Student: Which surface does this nanobody cover on its target, the DUF488 domain-containing protein from a Clostridiaceae bacterium?

The target sequence is MITTSYMANYRKFGNRTPVCIMRWKPKYFDGIYFSSLAPSSENLSSYKDGRISFGTFHDDMLKQLEVLNPREVLHQLEQLGSDIVLLCTCKDYEHCHRKIVADWLSKELNIEIKEL

The starting nanobody is QVQLQESGGGLVQAGGSLRLSCAASGRISDIDVMGWYRQAPGKERELVATILKGGRANYADSVRGRFTIARDNAKNTVYLQMNSLNPEDTAVYYCNAIWVDPEPGKLTKYWGQGTQVTVSS

Structure prediction before any mutation:
């Protein structure tokens, strides 16, 4: 189904389709780049440069997600494979947009999404 | 624009094997995922298998261990080897290709016209 992880945890992906949700393309990545779930470049750079808090980053990410239909997003992801892992590079799940996306899908669709 | 042409369907007895082929032409360099779906009479179209450019494959639980998807990038062709077929595998099988546009919210899908697979008991 759908799980989350980070790039360096690749040994745990198994046969899951790796789906990267970042603005930039990581080197040596053999999976799918799915940028519609990535934060805008401005929001990401502002957060990484310390110009905004994680709270502001989170709220801005949610505003971005609000224009999407969560059931349609789930349908799109499921067309990429039967089992999906949503990825970014940050090891710290609690301060990563992948958690924001997972929580949004879980709440809107009443499904469970686990970090690997 | 991508065009997909399936072949290899037919009638086979239970326990038998078939190999489906899907030749891709056109703007194929952008294709991220190729795969197979199937639709049995009275049922919704369901995903069977996917394969990425790098060869990573994923399978539906119902076909795992019996079906193998493979990609020949030199021929722009995807194959589905179907072994140990049973009557529940009877369906129209559709080749599918997906381009995941880097622009947010855009997933472009291409379909073949389908090839019938019939498994008799």
């Amino acid at each position: 189904m759908i799980t989350t992880s980070y790039m360096a945890n690749y040994r745990k992906f198994g046969n899951r389709t790796p789906v990267c949700i970042m603005r930039w393309k990581p080197k040596y990545f053999d999976g799918i780049y799915f940028s519609s779930l990535a934060p805008s470049s401005e929001n990401l750079s502002s957060y990484k440069d310390g110009r905004i808090s994680f709270g502001t980053f989170h709220d801005d990410m949610l505003k971005q997600l609000e224009v999407l239909n969560p059931r349609e997003v789930l349908h799109q992801l499921e067309q990429l494979g039967s089992d999906i892992v949503l990825l970014c590079t940050c090891k710290d799940y609690e301060h990563c947009h992948r958690k924001i996306v997972a929580d949004w899908l879980s709440k809107e669709l009443n499904i469970e999404i686990k970090e690997l | 624009q991508v065009q997909l042409q399936e072949s290899g369907g037919g009638l086979v007895q239970a326990g038998g094997s078939l190999r489906l082929s899907c030749a891709a032409s056109g703007r194929i360099s952008d294709i991220d995922v190729m795969g197979w779906y199937r639709q049995a009479p009275g049922k919704e179209r369901e995903l069977v298998a996917t394969i990425l450019k790098g060869g990573r494959a994923n399978y539906a639980d119902s076909v795992r261990g019996r079906f193998t998807i493979a990609r020949d990038n030199a021929k722009n062709t995807v194959y589905l080897q179907m072994n140990s077929l049973n009557p529940e595998d009877t369906a129209v099988y559709y080749c599918n290709a997906i381009w995941v546009d880097p622009e947010p919210g855009k997933l472009t899908k291409y379909w073949g016209q389908g090839t019938q697979v019939t498994v008799s008991s």

Tutor: It covers three target stretches: G14 to P18, D30 to S36, and Q76 to D83, a helix running into a loop. Numbering is sequential along each chain, with no antibody scheme. All structures and effects here are computed predictions, untested by experiment.

The binder's CDR1 rests V33 on target I32, while CDR2 contributes L52, R56 and N58. CDR3 lays V100 on target I32 and F34, and I98, L107 and K109 against target Q79. In the framework, L47 meets target G81, and R64 forms a salt bridge with target D83.

Student: What happens in the first round, with P104T in CDR3?

Tutor: Predicted affinity falls sharply. The proline only grazes target S36, yet with threonine the nanobody has no reliable placement. The rigid ring may matter for shaping the loop. The starting design remains the incumbent, the best so far.

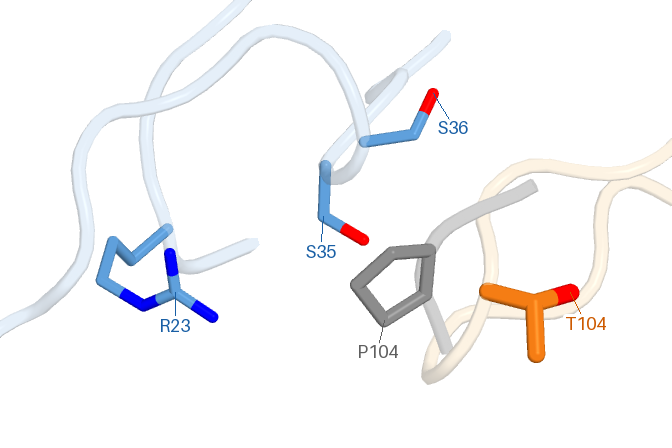
P104T near target R23, S35 and S36, with the old side chain gray, the new one orange and target residues blue. In every panel, a dashed line is a polar contact in that particular model; the text goes by what most predictions agree on, which may be fewer bonds.

Student: What about T50N in CDR2?

Tutor: Predicted binding is greatly reduced. T50 lightly touches target T17, Q79, L80 and G81, and asparagine yields no trustworthy complex. Its larger, more polar amide may fit poorly between these two target stretches.

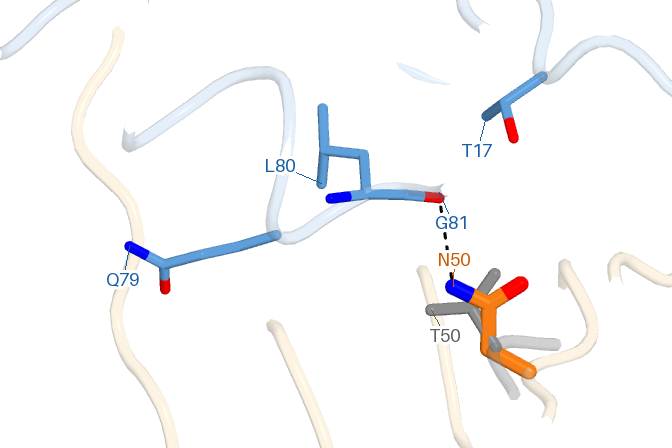
T50N with target T17, Q79, L80 and G81.

Student: And E103Y in CDR3?

Tutor: Predicted binding is essentially unchanged, so the substitution is not kept. Glutamate and tyrosine both merely brush target S35, suggesting that neither the charge nor the ring finds a partner.

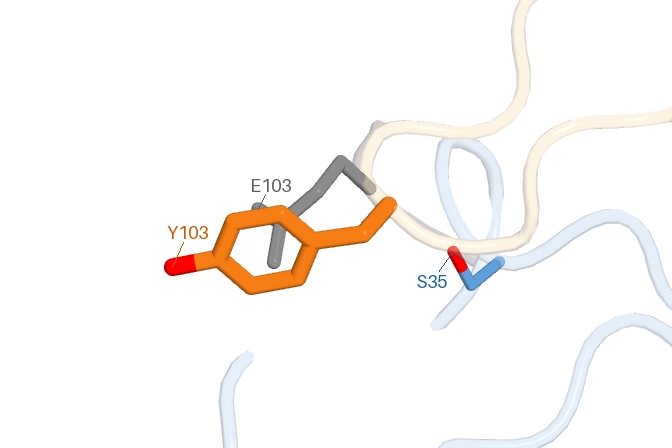
E103Y beside target S35.

Student: How does N58K in CDR2 fare?

Tutor: It brings a large fall in predicted affinity. N58 hydrogen bonds to the target backbone at N15 and S82 and lies against G81 and S82. Lysine leaves the binding mode uncertain, probably being too long for such a close approach.

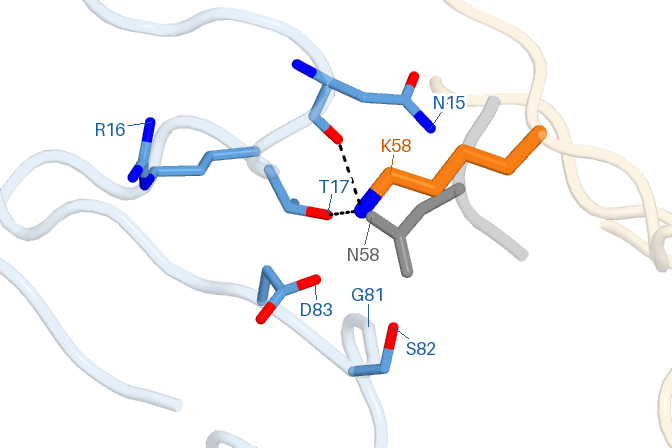
N58K among target N15, G81, S82 and D83.

Student: What does D32S do in CDR1?

Tutor: Predicted affinity falls steeply, and no convincing complex emerges. The binder's D32 has no lasting target contact, so the contacts don't explain this.

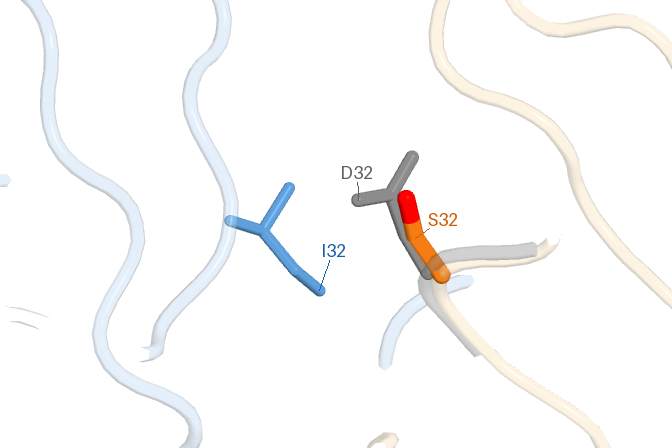
D32S near target I32.

Student: What about P104V?

Tutor: Predicted binding is much reduced. Proline's faint contact with target S36 gives way to an unresolved interface. Nonpolar valine fares like threonine, which points to the lost ring as the cause.

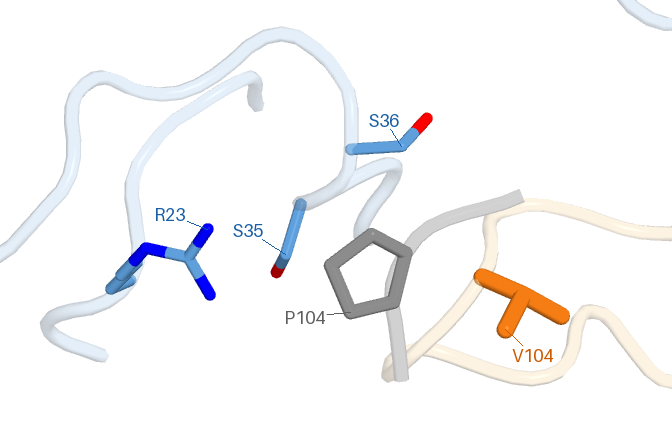
P104V with target R23, S35 and S36.

Student: And V100A in CDR3?

Tutor: Predicted affinity falls a long way. Valine sits on the hydrophobic target pair I32 and F34, whereas the alanine variant cannot be placed with confidence. Removing two methyl groups plausibly leaves that patch poorly covered.

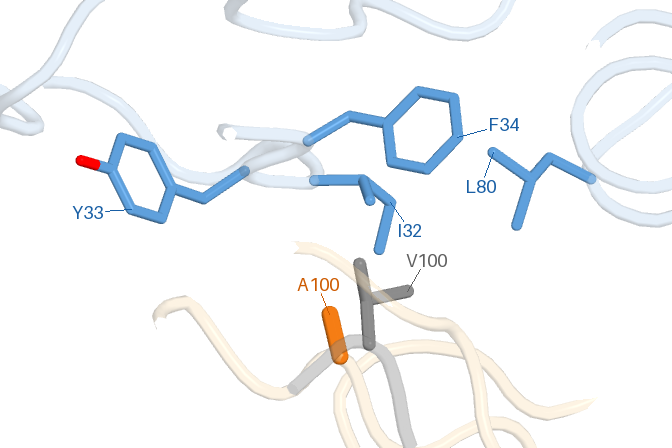
V100A facing target I32, Y33, F34 and L80.

Student: What comes of G105K in the same loop?

Tutor: Predicted binding is heavily reduced. Glycine skims target S36 and Q76, and lysine gives no dependable arrangement. A long, charged side chain may be hard to accommodate there.

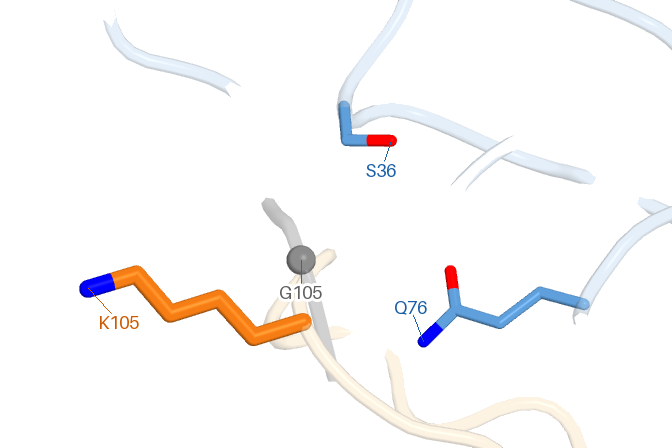
G105K near target S36 and Q76.

Student: How about L107I, further along CDR3?

Tutor: The fall in predicted affinity is large. Leucine leans on Q76 and Q79 of the target helix, but its isomer yields no credible complex. Isoleucine branches nearer the backbone, which may spoil the fit despite similar hydrophobicity.

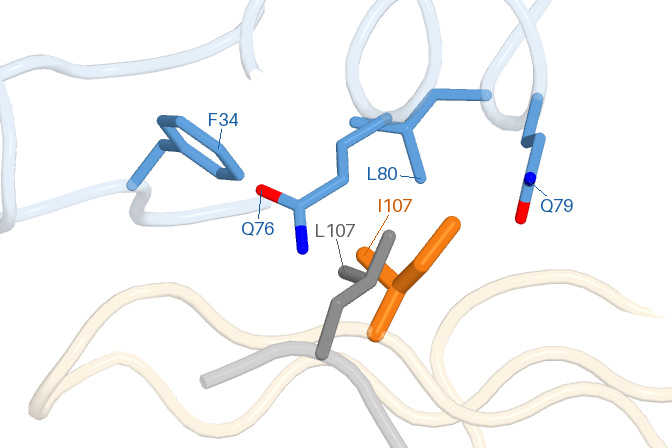
L107I with target F34, Q76, Q79 and L80.

Student: And V100I?

Tutor: Predicted affinity falls sharply. Valine's packing on target I32 and F34 gives way to an uncertain placement. Since both a smaller and a larger side chain fare badly, this spot seems sensitive to size.

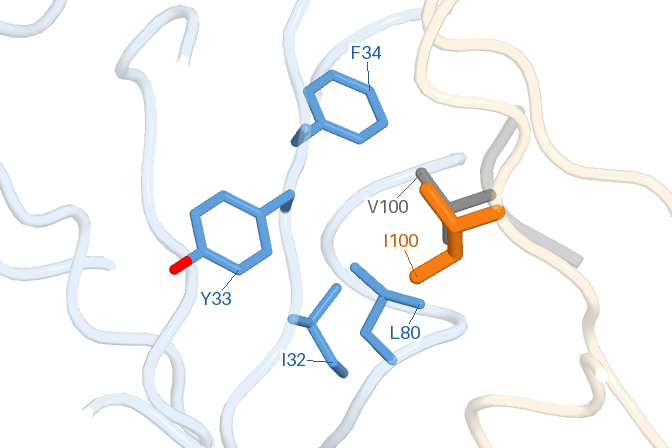
V100I facing target I32, Y33, F34 and L80.

Student: What does the round with R56V in CDR2 show?

Tutor: Predicted binding is greatly reduced, with no well-defined complex. Arginine forms a salt bridge with target D30, hydrogen bonds to the backbone of G14 and rests on P18. Valine lacks the charge, donors and reach for this, which likely explains the loss.

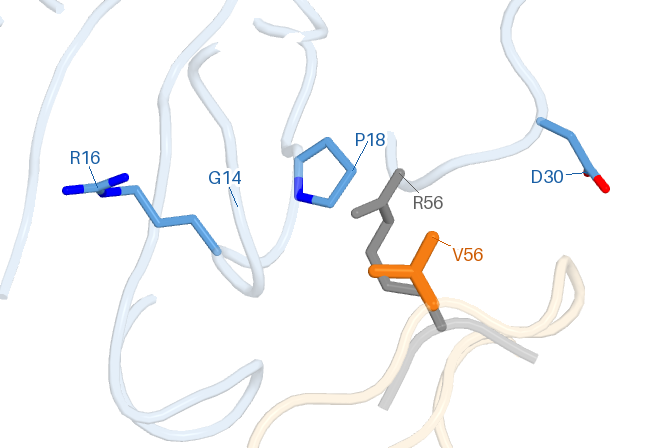
R56V with target G14, R16, P18 and D30.

Student: What about P104D?

Tutor: Predicted affinity falls steeply. The light touch on target S36 is replaced by no interface worth trusting. Polar, nonpolar and acidic replacements all behave alike, supporting a structural role for this proline.

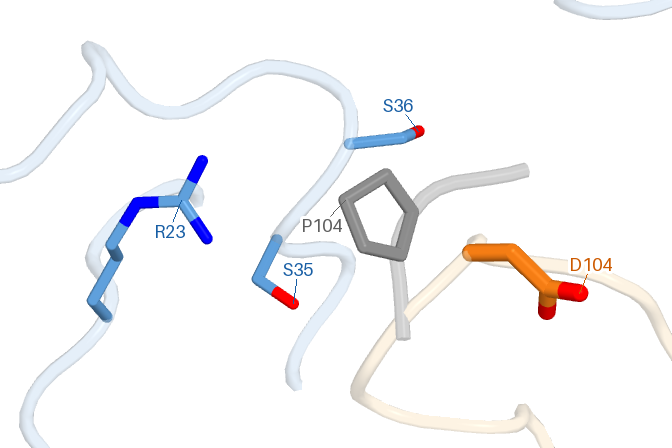
P104D near target R23, S35 and S36.

Student: And D101S in CDR3?

Tutor: Predicted binding stays about level. Neither residue steadily contacts the target, and the acid appears dispensable. The starting design is still the incumbent.

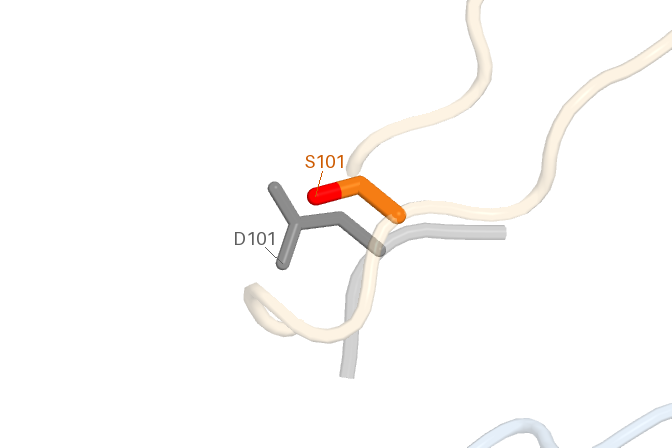
D101S, with no target residue close enough to draw.

Student: How does N58S fare?

Tutor: Predicted affinity rises, and this becomes the incumbent. Serine keeps the hydrogen bond to the backbone of target S82, while losing the bond to N15 and the packing on G81 and S82. Lost contacts alone don't explain a gain, but a smaller side chain may let the surfaces settle together more comfortably.

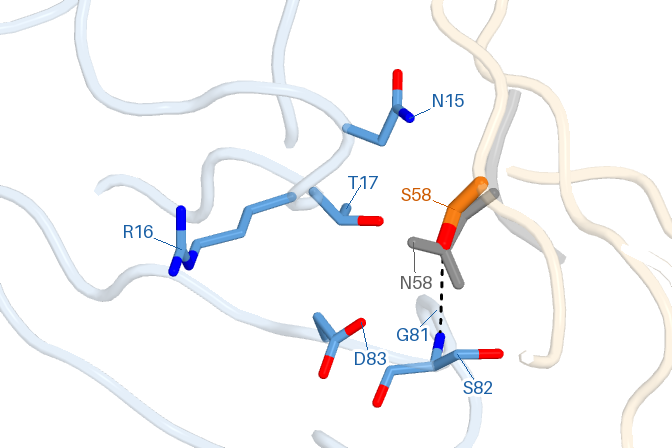
N58S among target N15, G81, S82 and D83.

Student: What happens with S58Y on that incumbent?

Tutor: Predicted binding is severely reduced, so serine stays. In place of its bond to the target backbone at S82, there is no reliable docking at all. As with lysine, bulk is the likely problem.

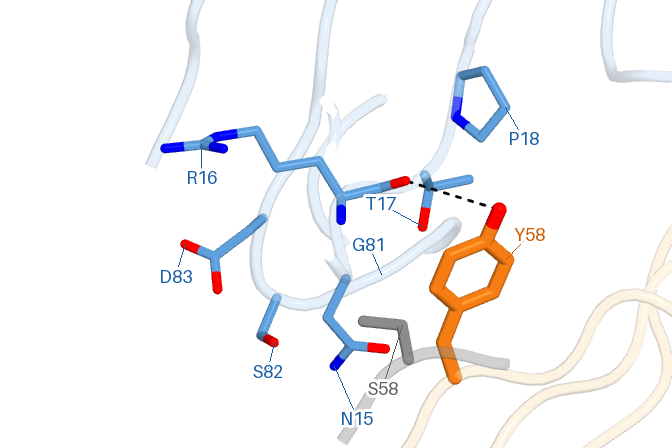
S58Y with target N15, P18, G81 and S82.

Student: And G105S?

Tutor: Predicted binding is improved, and the substitution joins N58S in the incumbent. Where glycine hardly reaches target S36 and Q76, serine nestles against F34 and S36. Its hydroxyl hydrogen bonds to the target backbone at S35 and S36, and its own backbone bonds to S36 and Q76. A small polar residue seems able to link that target loop and the helix where lysine cannot fit.

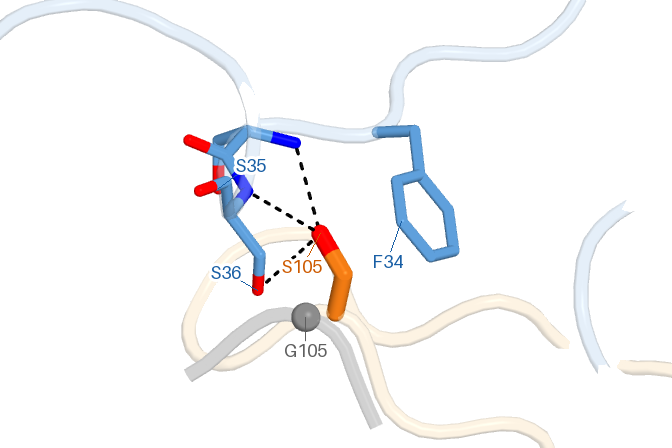
G105S beside target F34, S35 and S36.

Student: What does S58N do with S105 present?

Tutor: Predicted affinity falls, and the incumbent keeps serine. Asparagine bonds to the target backbone at both N15 and S82, serine only at S82. The preference for serine thus holds in both backgrounds, suggesting that size outweighs the extra hydrogen bond.

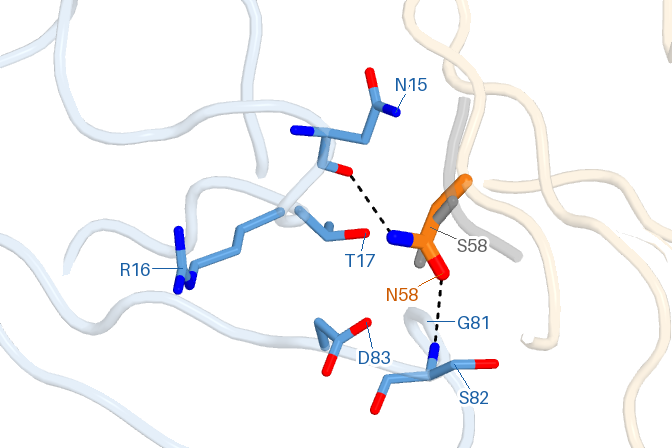
S58N among target N15, G81, S82 and D83.

Student: What about M34L in the binder's CDR1?

Tutor: Predicted binding is practically the same, so methionine stays. Neither side chain holds a target contact. Elsewhere, binder P102 gains packing on target Y33 and a backbone-to-backbone bond with S35, while binder L107 loses its packing on target L80. These shifts may offset each other.

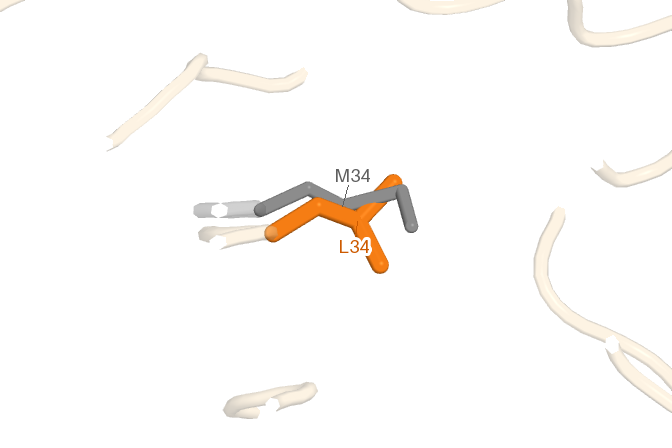
M34L, with no target residue near enough to show.

Student: And L107Q?

Tutor: Predicted binding is reduced, and the incumbent stands. Leucine covers target Q76, Q79 and L80, whereas glutamine engages only Q76, through packing and a bond to its backbone. The backbone of binder Y59 gains a bond to target N15, but S58 loses its bond to target S82, and the S105 backbone loses its bond to target S36. The new polar contacts apparently cannot repay those losses.

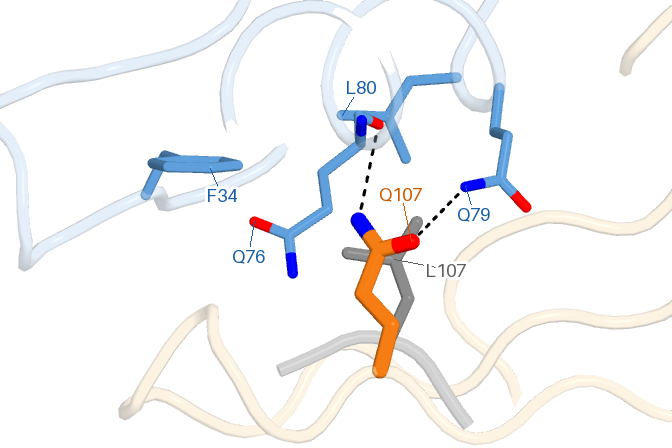
L107Q with target F34, Q76, Q79 and L80.

Student: Which design is best overall?

Tutor: The one carrying N58S and G105S. Its predicted binding is greatly improved over the start, though the modelled interface is only moderately confident.

Its sequence is QVQLQESGGGLVQAGGSLRLSCAASGRISDIDVMGWYRQAPGKERELVATILKGGRASYADSVRGRFTIARDNAKNTVYLQMNSLNPEDTAVYYCNAIWVDPEPSKLTKYWGQGTQVTVSS

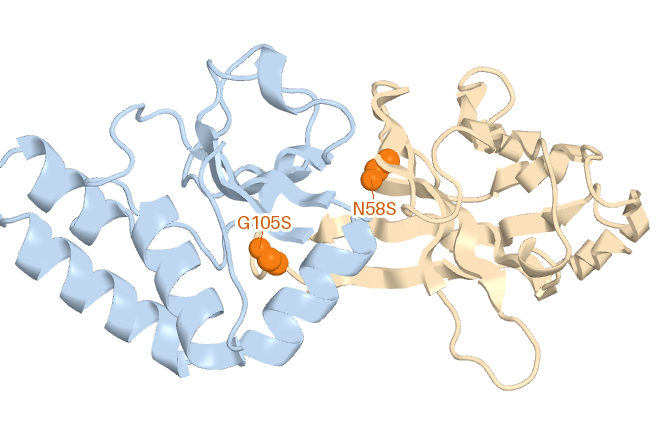
The whole final complex, with the target pale blue, the binder pale orange and the N58S and G105S side chains as orange spheres.

Student: What does this target want from a binder?

Tutor: The predictions favor small hydrogen-bonding side chains where the binder meets the backbone of target loops: serine at 58 for target S82, and serine at 105 for target S35 and S36.

They also favor closely fitted hydrophobic residues, with binder V33, L52 and V100 around target I32, and binder I98 and L107 on target Q79 and L80. Long basic side chains supply polar links: R56 to the backbone of target G14, R64 to target D83, and K109 to target Q79. Among these hydrophobic and basic positions, only 56, 100 and 107 are probed by substitutions, so the rest are supported by modelled contacts alone.

The predictions disfavor bulk at binder positions 58 and 105, resizing V100, changing the branching or polarity of L107, and trading R56 for a short nonpolar residue. They also favor keeping the binder's P104, T50 and D32, so a residue with little target contact is not necessarily free to change.